A tryptophan on one of the target's helices marks this binding site, and several side chains of the starting antibody gather against it. The target is a YCII-related domain-containing protein from Chitinophaga terrae, possibly just one domain of it, and the binder is an antibody Fv. All structures and outcomes here are computed rather than measured, with changes in binding reflecting how a structure prediction model rates each variant's interface.

Target sequence: MGPVDYNSLHHAMVFFERLKENDKRREAFYSCLEQRGKVCLRGNAQNNACEFILFFVSDHSELWELIEQDPGIQSGYCRLTDAYPVLLTATRQTASPSAIK

Starting design: VH: DVQLQESGPSLVKPSQTLSLTCSVTGDSFRSDFWSWIRKFPGNRLEYMGFVVYGGIANYNPSLKSRISITRDTSKNQYYLDLNSVTTEDTATYYCANYDLEYWGQGTLVTVSA VL: DIVLTQSPATLSVTPGNSVSLSCRASQSVSQYLHWYQQKSHESPRLLIKYADTLESGIPSRFSGSGSGTDFTLSINSVETEDFGMYFCQQRKRMPRTFGGGTKLEIK

Predicted structure:
């Protein structure tokens, strides 16, 4: 048994607050991450107060590198409010990369 | 109305793990992220990383193989573990909130045989 | 890492005079630059946020300016309680980094 890897991660649910309207650079950014298998799903609360994104990454450092590249974060259009390492309960399907739409 | 207090040993031997606790009092623990910063002899400050309420941490890349920042939401505490320390890790350690507005008093940790 | 270079390293001043402290970044940090004061045996105290925004409770004799790579902290009519260390800190990119500090001391 090797030492505990303090930085290891798998799925992380990340929450954002929307401060301004999205721009198309952010949509392209997340489409790319979905194709690379780094983002499994995205959603918004219906009241516009909260966006959530499920990431699949190898460690905390990879997660933050991706978040820092988010055009919405860089431009101040959104703000990260929380993030959780999560365990997924499979129901009917597993996420896999696919063509857009 | 937020207070932070560092606690832990003031002396750690080389190769051991430096472990510190930050206790947060006040009503901001859930609504903020919590950082560790250290000040070396000679007044050099280094930002070590932070943890969000949900438990995800962000680490200074220079430390990422040795550092762990965690929290216990039931105790309003967050923790620093720095393993494999050397005398170069001798510093005053501070806990602070994410925006570095509220700082603990600092605790000097000396790494010495 | 973004390196912040503060100058001068030490600044001696007679109370009542005004001073300016410089912080230069190795690459642009836009306005993501904060200023801190640290007196002997105390924790750092936030003075200025985002290059020019005075933190609540900080005397108006403190002000900040600059954008990009060149930043200035100004203290108008230095008071005896102002002596100590001053640090700039960038938060444009991780890791967040601090300057090496300027010591403000009595002449």
């Amino acid at each position: 048994m090797g030492p505990v890897d303090y930085n290891s991660l798998h799925h992380a649910m990340v929450f954002f607050e929307r401060l301004k309207e999205n721009d198309k650079r952010r949509e392209a950014f997340y489409s790319c991450l979905e194709q690379r298998g780094k983002v499994c799903l995205r959603g918004n609360a219906q009241n516009n107060a909260c966006e959530f994104i499920l990431f699949f990454v190898s460690d905390h450092s990879e997660l933050w590198e991706l978040i820092e590249q988010d055009p919405g974060i860089q431009s101040g259009y959104c703000r990260l409010t929380d993030a959780y390492p999560v365990l997924l309960t499979a129901t009917r399907q597993t996420a896999s990369p696919s063509a857009i739409k | 109305d937020v207070q932070l207090q560092e606690s832990g040993p003031s002396l750690v031997k080389p190769s051991q793990t430096l472990s510190l606790t930050c206790s947060v009092t006040g009503d901001s623990f859930r609504s903020d992220f919590w950082s560790w910063i250290r000040k070396f002899p000679g007044n050099r400050l280094e930002y070590m990383g932070f943890v969000v309420y949900g438990g995800i941490a962000n680490y200074n890349p220079s430390l990422k193989s040795r550092i762990s920042i965690t929290r216990d939401t039931s105790k309003n505490q967050y923790y620093l573990d720095l393993n494999s320390v050397t005398t170069e890790d001798t510093a005053t350690y501070y806990c602070a909130n994410y925006d570095l507005e509220y700082w603990g008093q600092g605790t000097l940790v000396t790494v010495s045989a | 890492d973004i390196v912040l270079t503060q100058s001068p390293a030490t600044l001696s001043v007679t109370p009542g005079n005004s001073v300016s402290l410089s912080c230069r970044a190795s690459q642009s940090v836009s306005q993501y630059l904060h200023w801190y004061q640290q007196k002997s045996h105390e924790s750092p105290r936030l003075l200025i946020k985002y290059a020019d925004t005075l933190e609540s409770g900080i005397p108006s004799r403190f002000s900040g300016s600059g954008s990009g790579t060149d930043f200035t902290l100004s203290i108008n009519s230095v008071e005896t309680e102002d002596f100590g260390m001053y640090f700039c800190q960038q938060r444009k990119r991780m890791p967040r980094t601090f300057g090496g500090g300027t010591k403000l001391e009595i002449k």

Residues are numbered sequentially along each chain, without an antibody numbering scheme. The tryptophan is the target's Trp64, contacted by heavy-chain Phe50, Val52, Ile56 and Asn58 of CDR-H2. Nearby, a target strand runs from Arg79 to Pro85. Each variant is built on and compared with the reference, the best design so far, which is initially the starting design.

Do heavy-chain F33Y and F50L weaken or strengthen binding to the target?

Prediction: they weaken it. In the reference, heavy-chain Phe33 in CDR-H1 lies against the target's Leu80 and Thr81, while heavy-chain Phe50 meets Trp64. One edit adds a hydroxyl and the other removes an aromatic ring. The variant cannot be placed reliably on the target, so neither edit can be singled out.

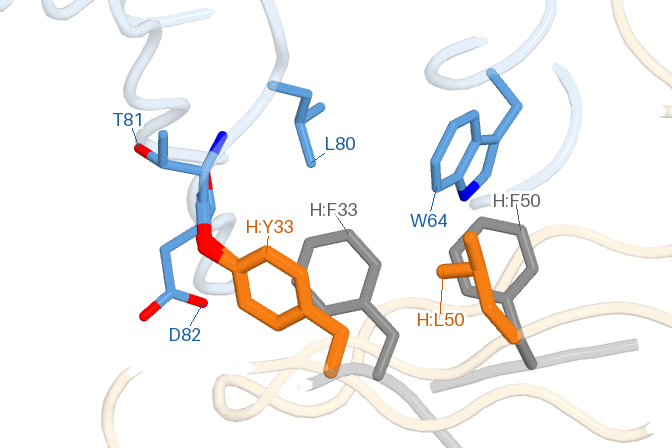
Heavy-chain F33Y and F50L near target Trp64, Leu80, Thr81 and Asp82, with old side chains gray, new ones orange and target residues blue. Each close-up shows one of several predicted models, with close polar atoms joined by dashes; the text goes by what most predictions agree on, which may be fewer bonds.

Is the variant with heavy-chain F33M, G54D and N58T worse at binding than the reference?

Prediction: yes, far worse. The edits alter the ring on the target's Leu80 and Thr81, the glycine whose backbone hydrogen-bonds to Asp82, and the asparagine against Trp64. No dependable binding arrangement emerges. A new aspartate could repel the target's Asp82, but the three effects are entangled.

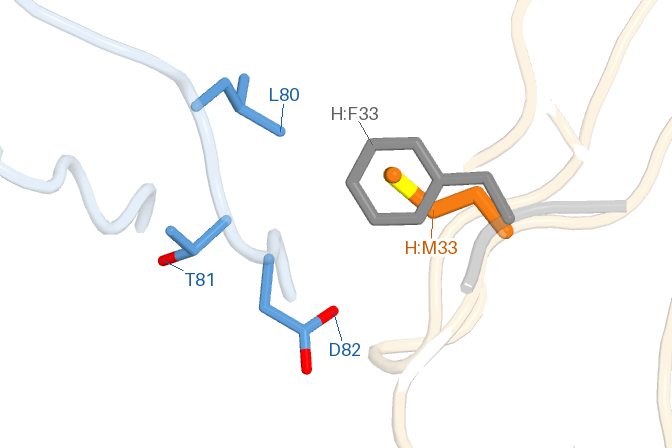
Heavy-chain F33M, with the variant laid onto the reference pose, beside target Leu80, Thr81 and Asp82.

Would heavy-chain F33M alone make a stronger or a weaker candidate for binding the target?

Prediction: much weaker, it seems. This edit is enough to leave the pose uncertain. Methionine is hydrophobic too, which suggests that the target's Leu80 and Thr81 suit the flat, rigid face of phenylalanine better than a flexible chain.

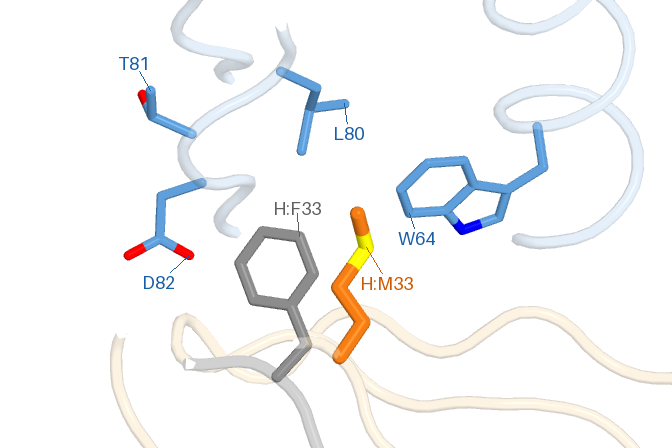
Heavy-chain F33M beside target Trp64, Leu80, Thr81 and Asp82.

Do heavy-chain F50W and G54D strengthen binding to the target?

Prediction: no, binding gets far weaker. A larger ring replaces the phenylalanine against the target's Trp64, and an acid again replaces the glycine bonded to Asp82. Crowding and charge repulsion are both plausible, but without a trustworthy pose neither can be confirmed.

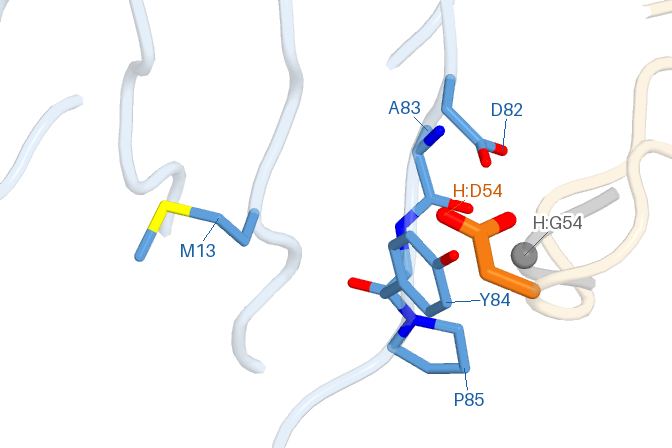
Heavy-chain G54D, with the variant laid onto the reference pose, near target Asp82, Ala83, Tyr84 and Pro85.

Do heavy-chain G54S and I56V weaken or strengthen binding?

Prediction: they weaken it. Heavy-chain Ile56 nestles among the target's Leu9, Leu63, Trp64, Ala83, Tyr84 and Pro85, and valine offers that largely hydrophobic patch one carbon fewer. Serine meanwhile adds a small polar side chain near Asp82. Poorer filling of the patch may matter, though the pose is unresolved and the edits are not tested separately.

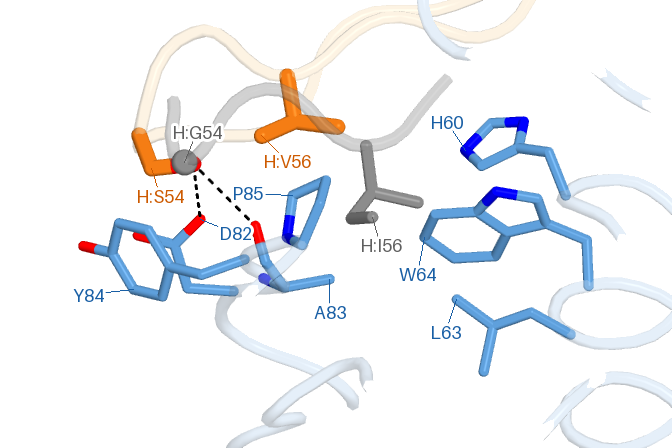
Heavy-chain I56V and G54S near target His60, Leu63, Trp64 and Asp82 through Pro85.

Is the heavy-chain V52A variant worse at binding than the reference?

Prediction: yes, worse. Valine rests against the target's Trp64 and Ala83, whereas alanine only grazes Asp82 and Ala83. The binder shifts, bringing heavy-chain Phe33 onto Trp64 and Asp82 and letting heavy-chain Tyr98 hydrogen-bond to Glu68, while heavy-chain Ser68 leaves Tyr6. These gains apparently cannot replace valine's two methyl groups.

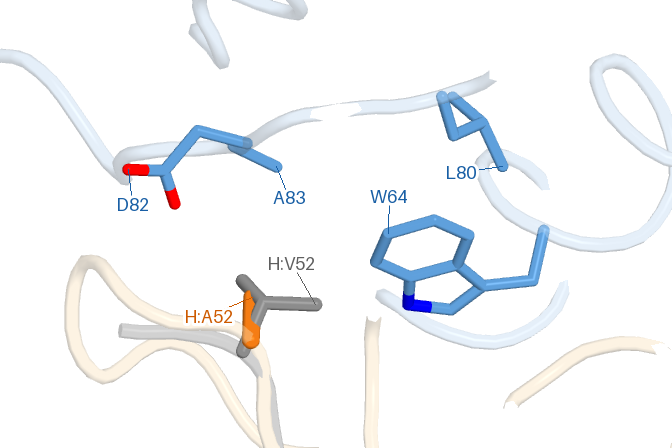
Heavy-chain V52A near target Trp64, Leu80, Asp82 and Ala83.

Would heavy-chain G55R and N58K make a stronger or a weaker candidate?

Prediction: far weaker, it seems. Heavy-chain Gly55 brushes the target's His60, Ala83 and Pro85, and heavy-chain Asn58 sits against Trp64. Two long, positively charged side chains may fit this surface poorly, and losing glycine could strain the loop. There is no credible pose with which to check either idea.

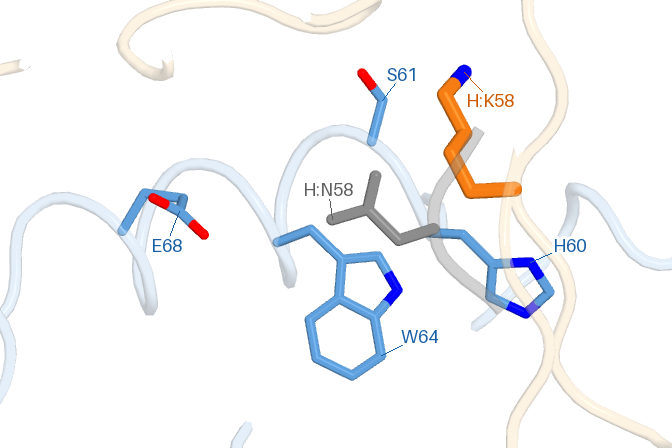
Heavy-chain N58K near target His60, Ser61, Trp64 and Glu68.

Do heavy-chain G55D, I56F and A57W strengthen binding?

Prediction: no, binding gets weaker. Heavy-chain Asp55 finds no lasting partner. The new phenylalanine reaches the target's His60 and keeps much of isoleucine's patch, but loses Leu9 and Tyr84. The new tryptophan leans on His60 and retains the backbone hydrogen bond to it, losing the one to Trp64. As the binder moves, it gains packing on Trp64, Gln69 and Asp82, but gives up its Tyr6 contact and the bond from heavy-chain Gly54 to Asp82. The added bulk may unseat the loop.

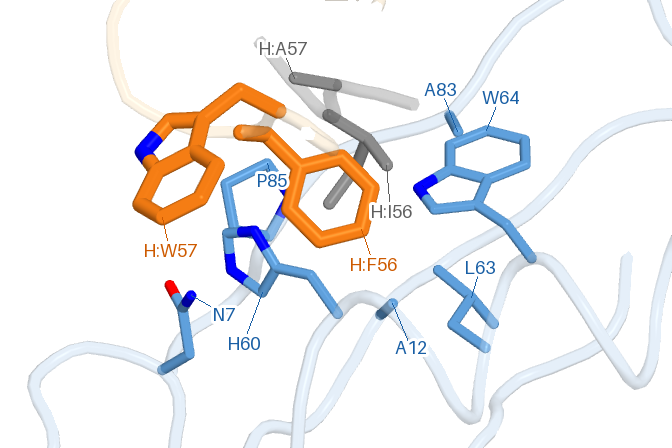
Heavy-chain I56F and A57W near target His60, Leu63, Trp64, Ala83 and Pro85.

Do heavy-chain I56M and light-chain Q31N and Y32L weaken or strengthen binding?

Prediction: they strengthen it. Methionine keeps contact with the target's Trp64, Ala83, Tyr84 and Pro85, trading Leu9 and Leu63 for His60. In CDR-L1, light-chain Leu32 settles against Gln74, which tyrosine only skimmed, and light-chain Asn31 brushes Gln74 where glutamine had no steady contact.

The binder also shifts. Heavy-chain Phe33 gains Trp64 and Asp82, and heavy-chain Tyr98 hydrogen-bonds to Glu68, while the heavy-chain contacts from Val52 to Ala83, Ala57 to His60 and Ser68 to Tyr6 fade. Flexible methionine and compact leucine may allow a better fit, but the credit belongs to the set. All three edits enter the reference.

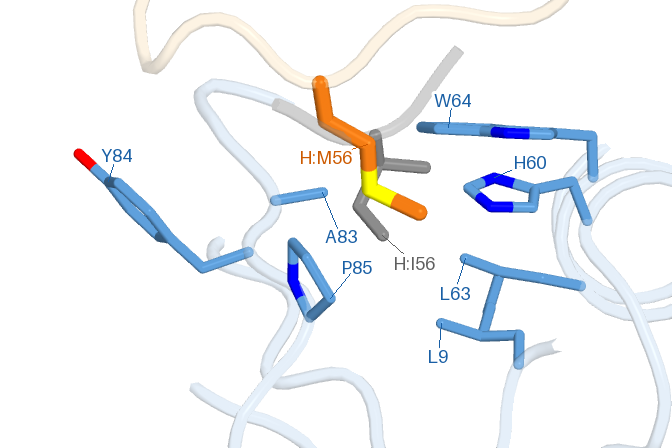
Heavy-chain I56M among target Leu9, His60, Leu63, Trp64, Ala83, Tyr84 and Pro85.

Is the light-chain K92N variant worse at binding than the reference?

Prediction: no, they are comparable. Lysine and asparagine at this CDR-L3 position both make only glancing contact with the target's Glu65 and Gln69, so the positive charge seems to contribute little. The reference keeps lysine.

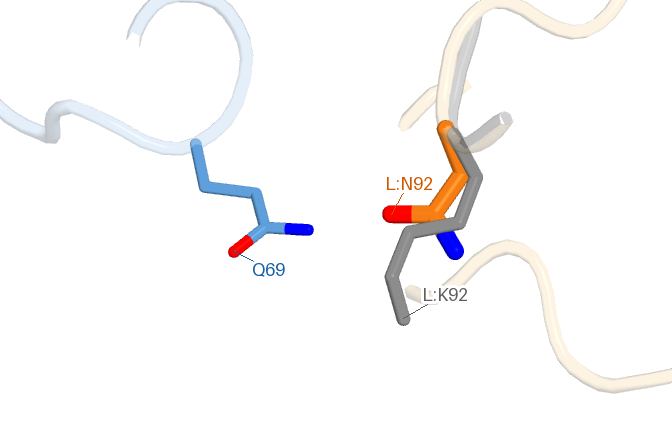
Light-chain K92N beside target Gln69.

Would heavy-chain F50E and A57V with light-chain L32F make a stronger or a weaker candidate?

Prediction: weaker, it seems. Glutamate still lies against the target's Trp64 and adds a hydrogen bond to it, heavy-chain Val57 restores the backbone bond to His60, and light-chain Phe32 spreads from Gln74 onto Glu68 and Gln69. Heavy-chain Val52 regains Ala83, while heavy-chain Tyr98 loses its packing on Glu68. These mostly added contacts do not explain the decline, although partly burying a charge where a ring used to be could be costly.

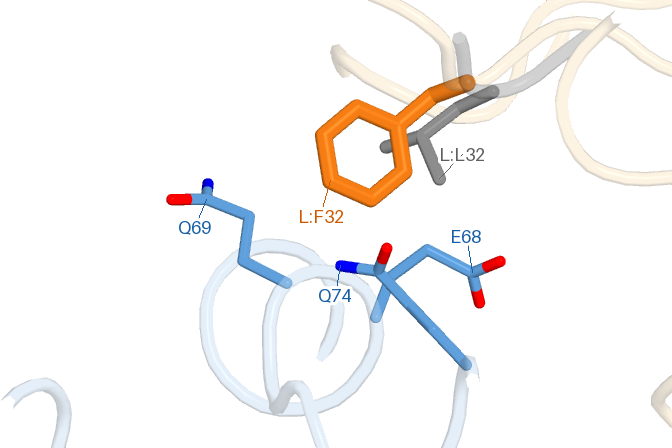
Light-chain L32F beside target Glu68, Gln69 and Gln74.

Do heavy-chain F33Y and F50I strengthen binding?

Prediction: no, binding gets weaker. Tyrosine hydrogen-bonds to the backbone of the target's Leu80 and stays against Leu80 and Thr81, but lets go of Trp64 and Asp82. Isoleucine still meets Trp64. Heavy-chain Asp99 gains a salt bridge to Arg79, while light-chain Met94 loses its packing on Trp64 and its backbone bond to Glu65. New polar bonds seem a poor exchange for enclosing the tryptophan.

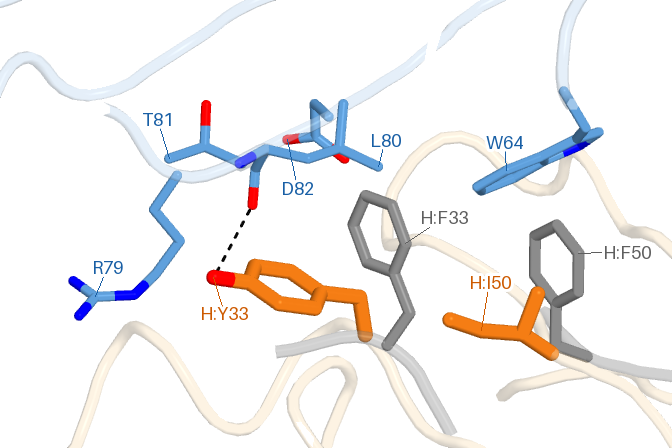
Heavy-chain F33Y and F50I near target Trp64 and Arg79 through Asp82.

Does heavy-chain N58Y weaken or strengthen binding?

Prediction: it strengthens it. Both residues lie against the target's Trp64, so the partner is unchanged. Tyrosine probably offers the indole a broader surface than asparagine does, a ring that the threonine and lysine tried earlier also lack. This edit, tested alone, joins the reference.

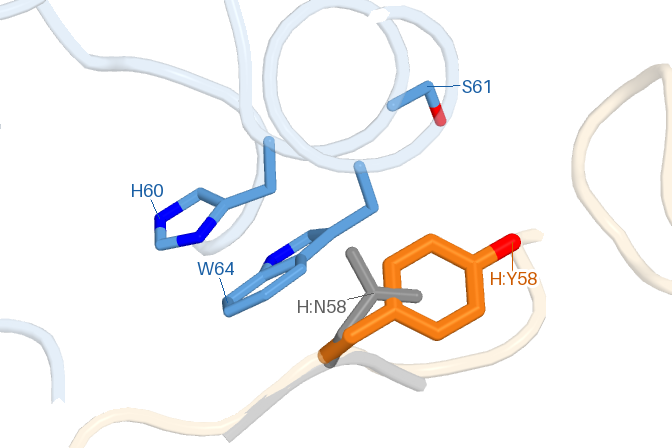
Heavy-chain N58Y beside target His60, Ser61 and Trp64.

Is the heavy-chain S31T variant worse at binding than the reference?

Prediction: no, they are comparable. Serine lightly touches the target's Leu80 and Thr81, while threonine makes a backbone hydrogen bond to Arg79. That bond needs no particular side chain and brings no evident advantage, so serine stays.

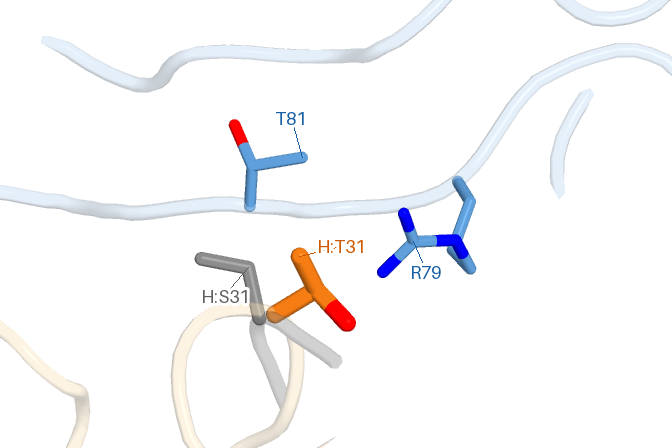
Heavy-chain S31T beside target Arg79 and Thr81.

Would heavy-chain Y53P and G54S make a stronger or a weaker candidate?

Prediction: stronger, it seems. Proline rests on the target's Asp82, as tyrosine did. Serine preserves glycine's backbone bond to Asp82, adds hydrogen bonds to Asp82 and the Ala83 backbone, and contacts Tyr84. Heavy-chain Arg30 and Pro61 also reach Arg79 and Tyr6, respectively. Since G54S fared poorly alongside I56V, its value may depend on its neighbours, perhaps with proline holding the turn in shape. Both edits are kept.

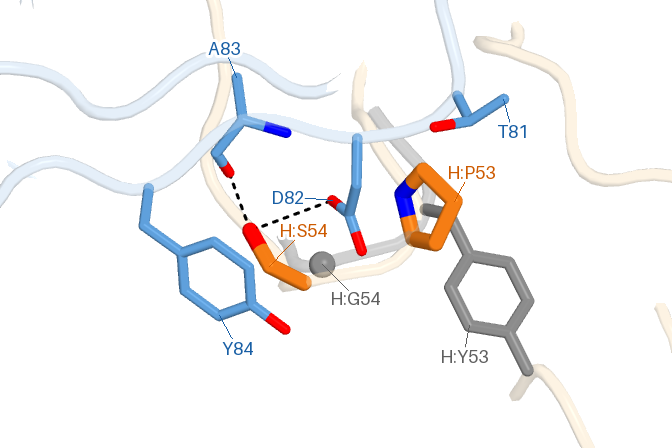
Heavy-chain G54S and Y53P beside target Thr81, Asp82, Ala83 and Tyr84.

This variant is the best overall, with a confidently modelled interface and predicted binding far better than at the start. It carries heavy-chain Y53P, G54S, I56M and N58Y, and light-chain Q31N and Y32L.

Final design: VH: DVQLQESGPSLVKPSQTLSLTCSVTGDSFRSDFWSWIRKFPGNRLEYMGFVVPSGMAYYNPSLKSRISITRDTSKNQYYLDLNSVTTEDTATYYCANYDLEYWGQGTLVTVSA VL: DIVLTQSPATLSVTPGNSVSLSCRASQSVSNLLHWYQQKSHESPRLLIKYADTLESGIPSRFSGSGSGTDFTLSINSVETEDFGMYFCQQRKRMPRTFGGGTKLEIK

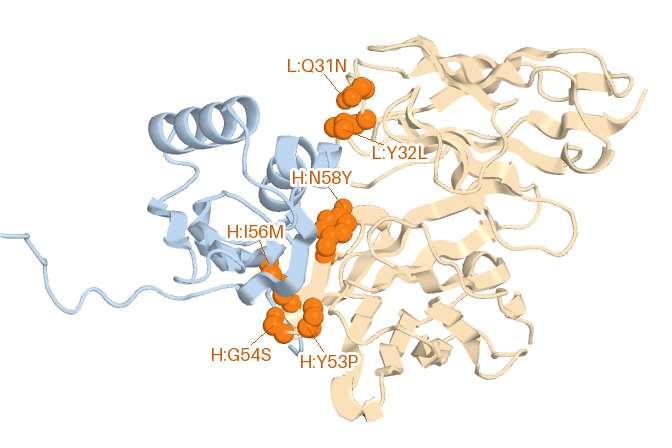
The whole final complex, with the target pale blue, the binder pale orange and side chains that differ from the start as orange spheres.

The predictions favor enclosing the target's Trp64 with aromatic and hydrophobic side chains: heavy-chain Phe33, Phe50, Val52 and Tyr58, joined by light-chain Met94. Single edits support phenylalanine at heavy-chain 33, valine at 52 and tyrosine at 58. Along the target's strand from Asp82 to Pro85, the favored combination is heavy-chain Pro53, a small hydrogen-bonding Ser54 and a flexible, hydrophobic Met56. Light-chain Leu32 covers Gln74, while heavy-chain Tyr98 and light-chain Arg96 meet Glu68 with a hydrogen bond and a salt bridge.

The predictions disfavor methionine at heavy-chain 33 and alanine at 52. Replacing heavy-chain Phe50, or putting charges at heavy-chain 54, 55 or 58, also looks risky, though those edits appear only in combinations. Extra hydrogen bonds alone are not expected to improve binding, especially when they cost packing around the target's Trp64.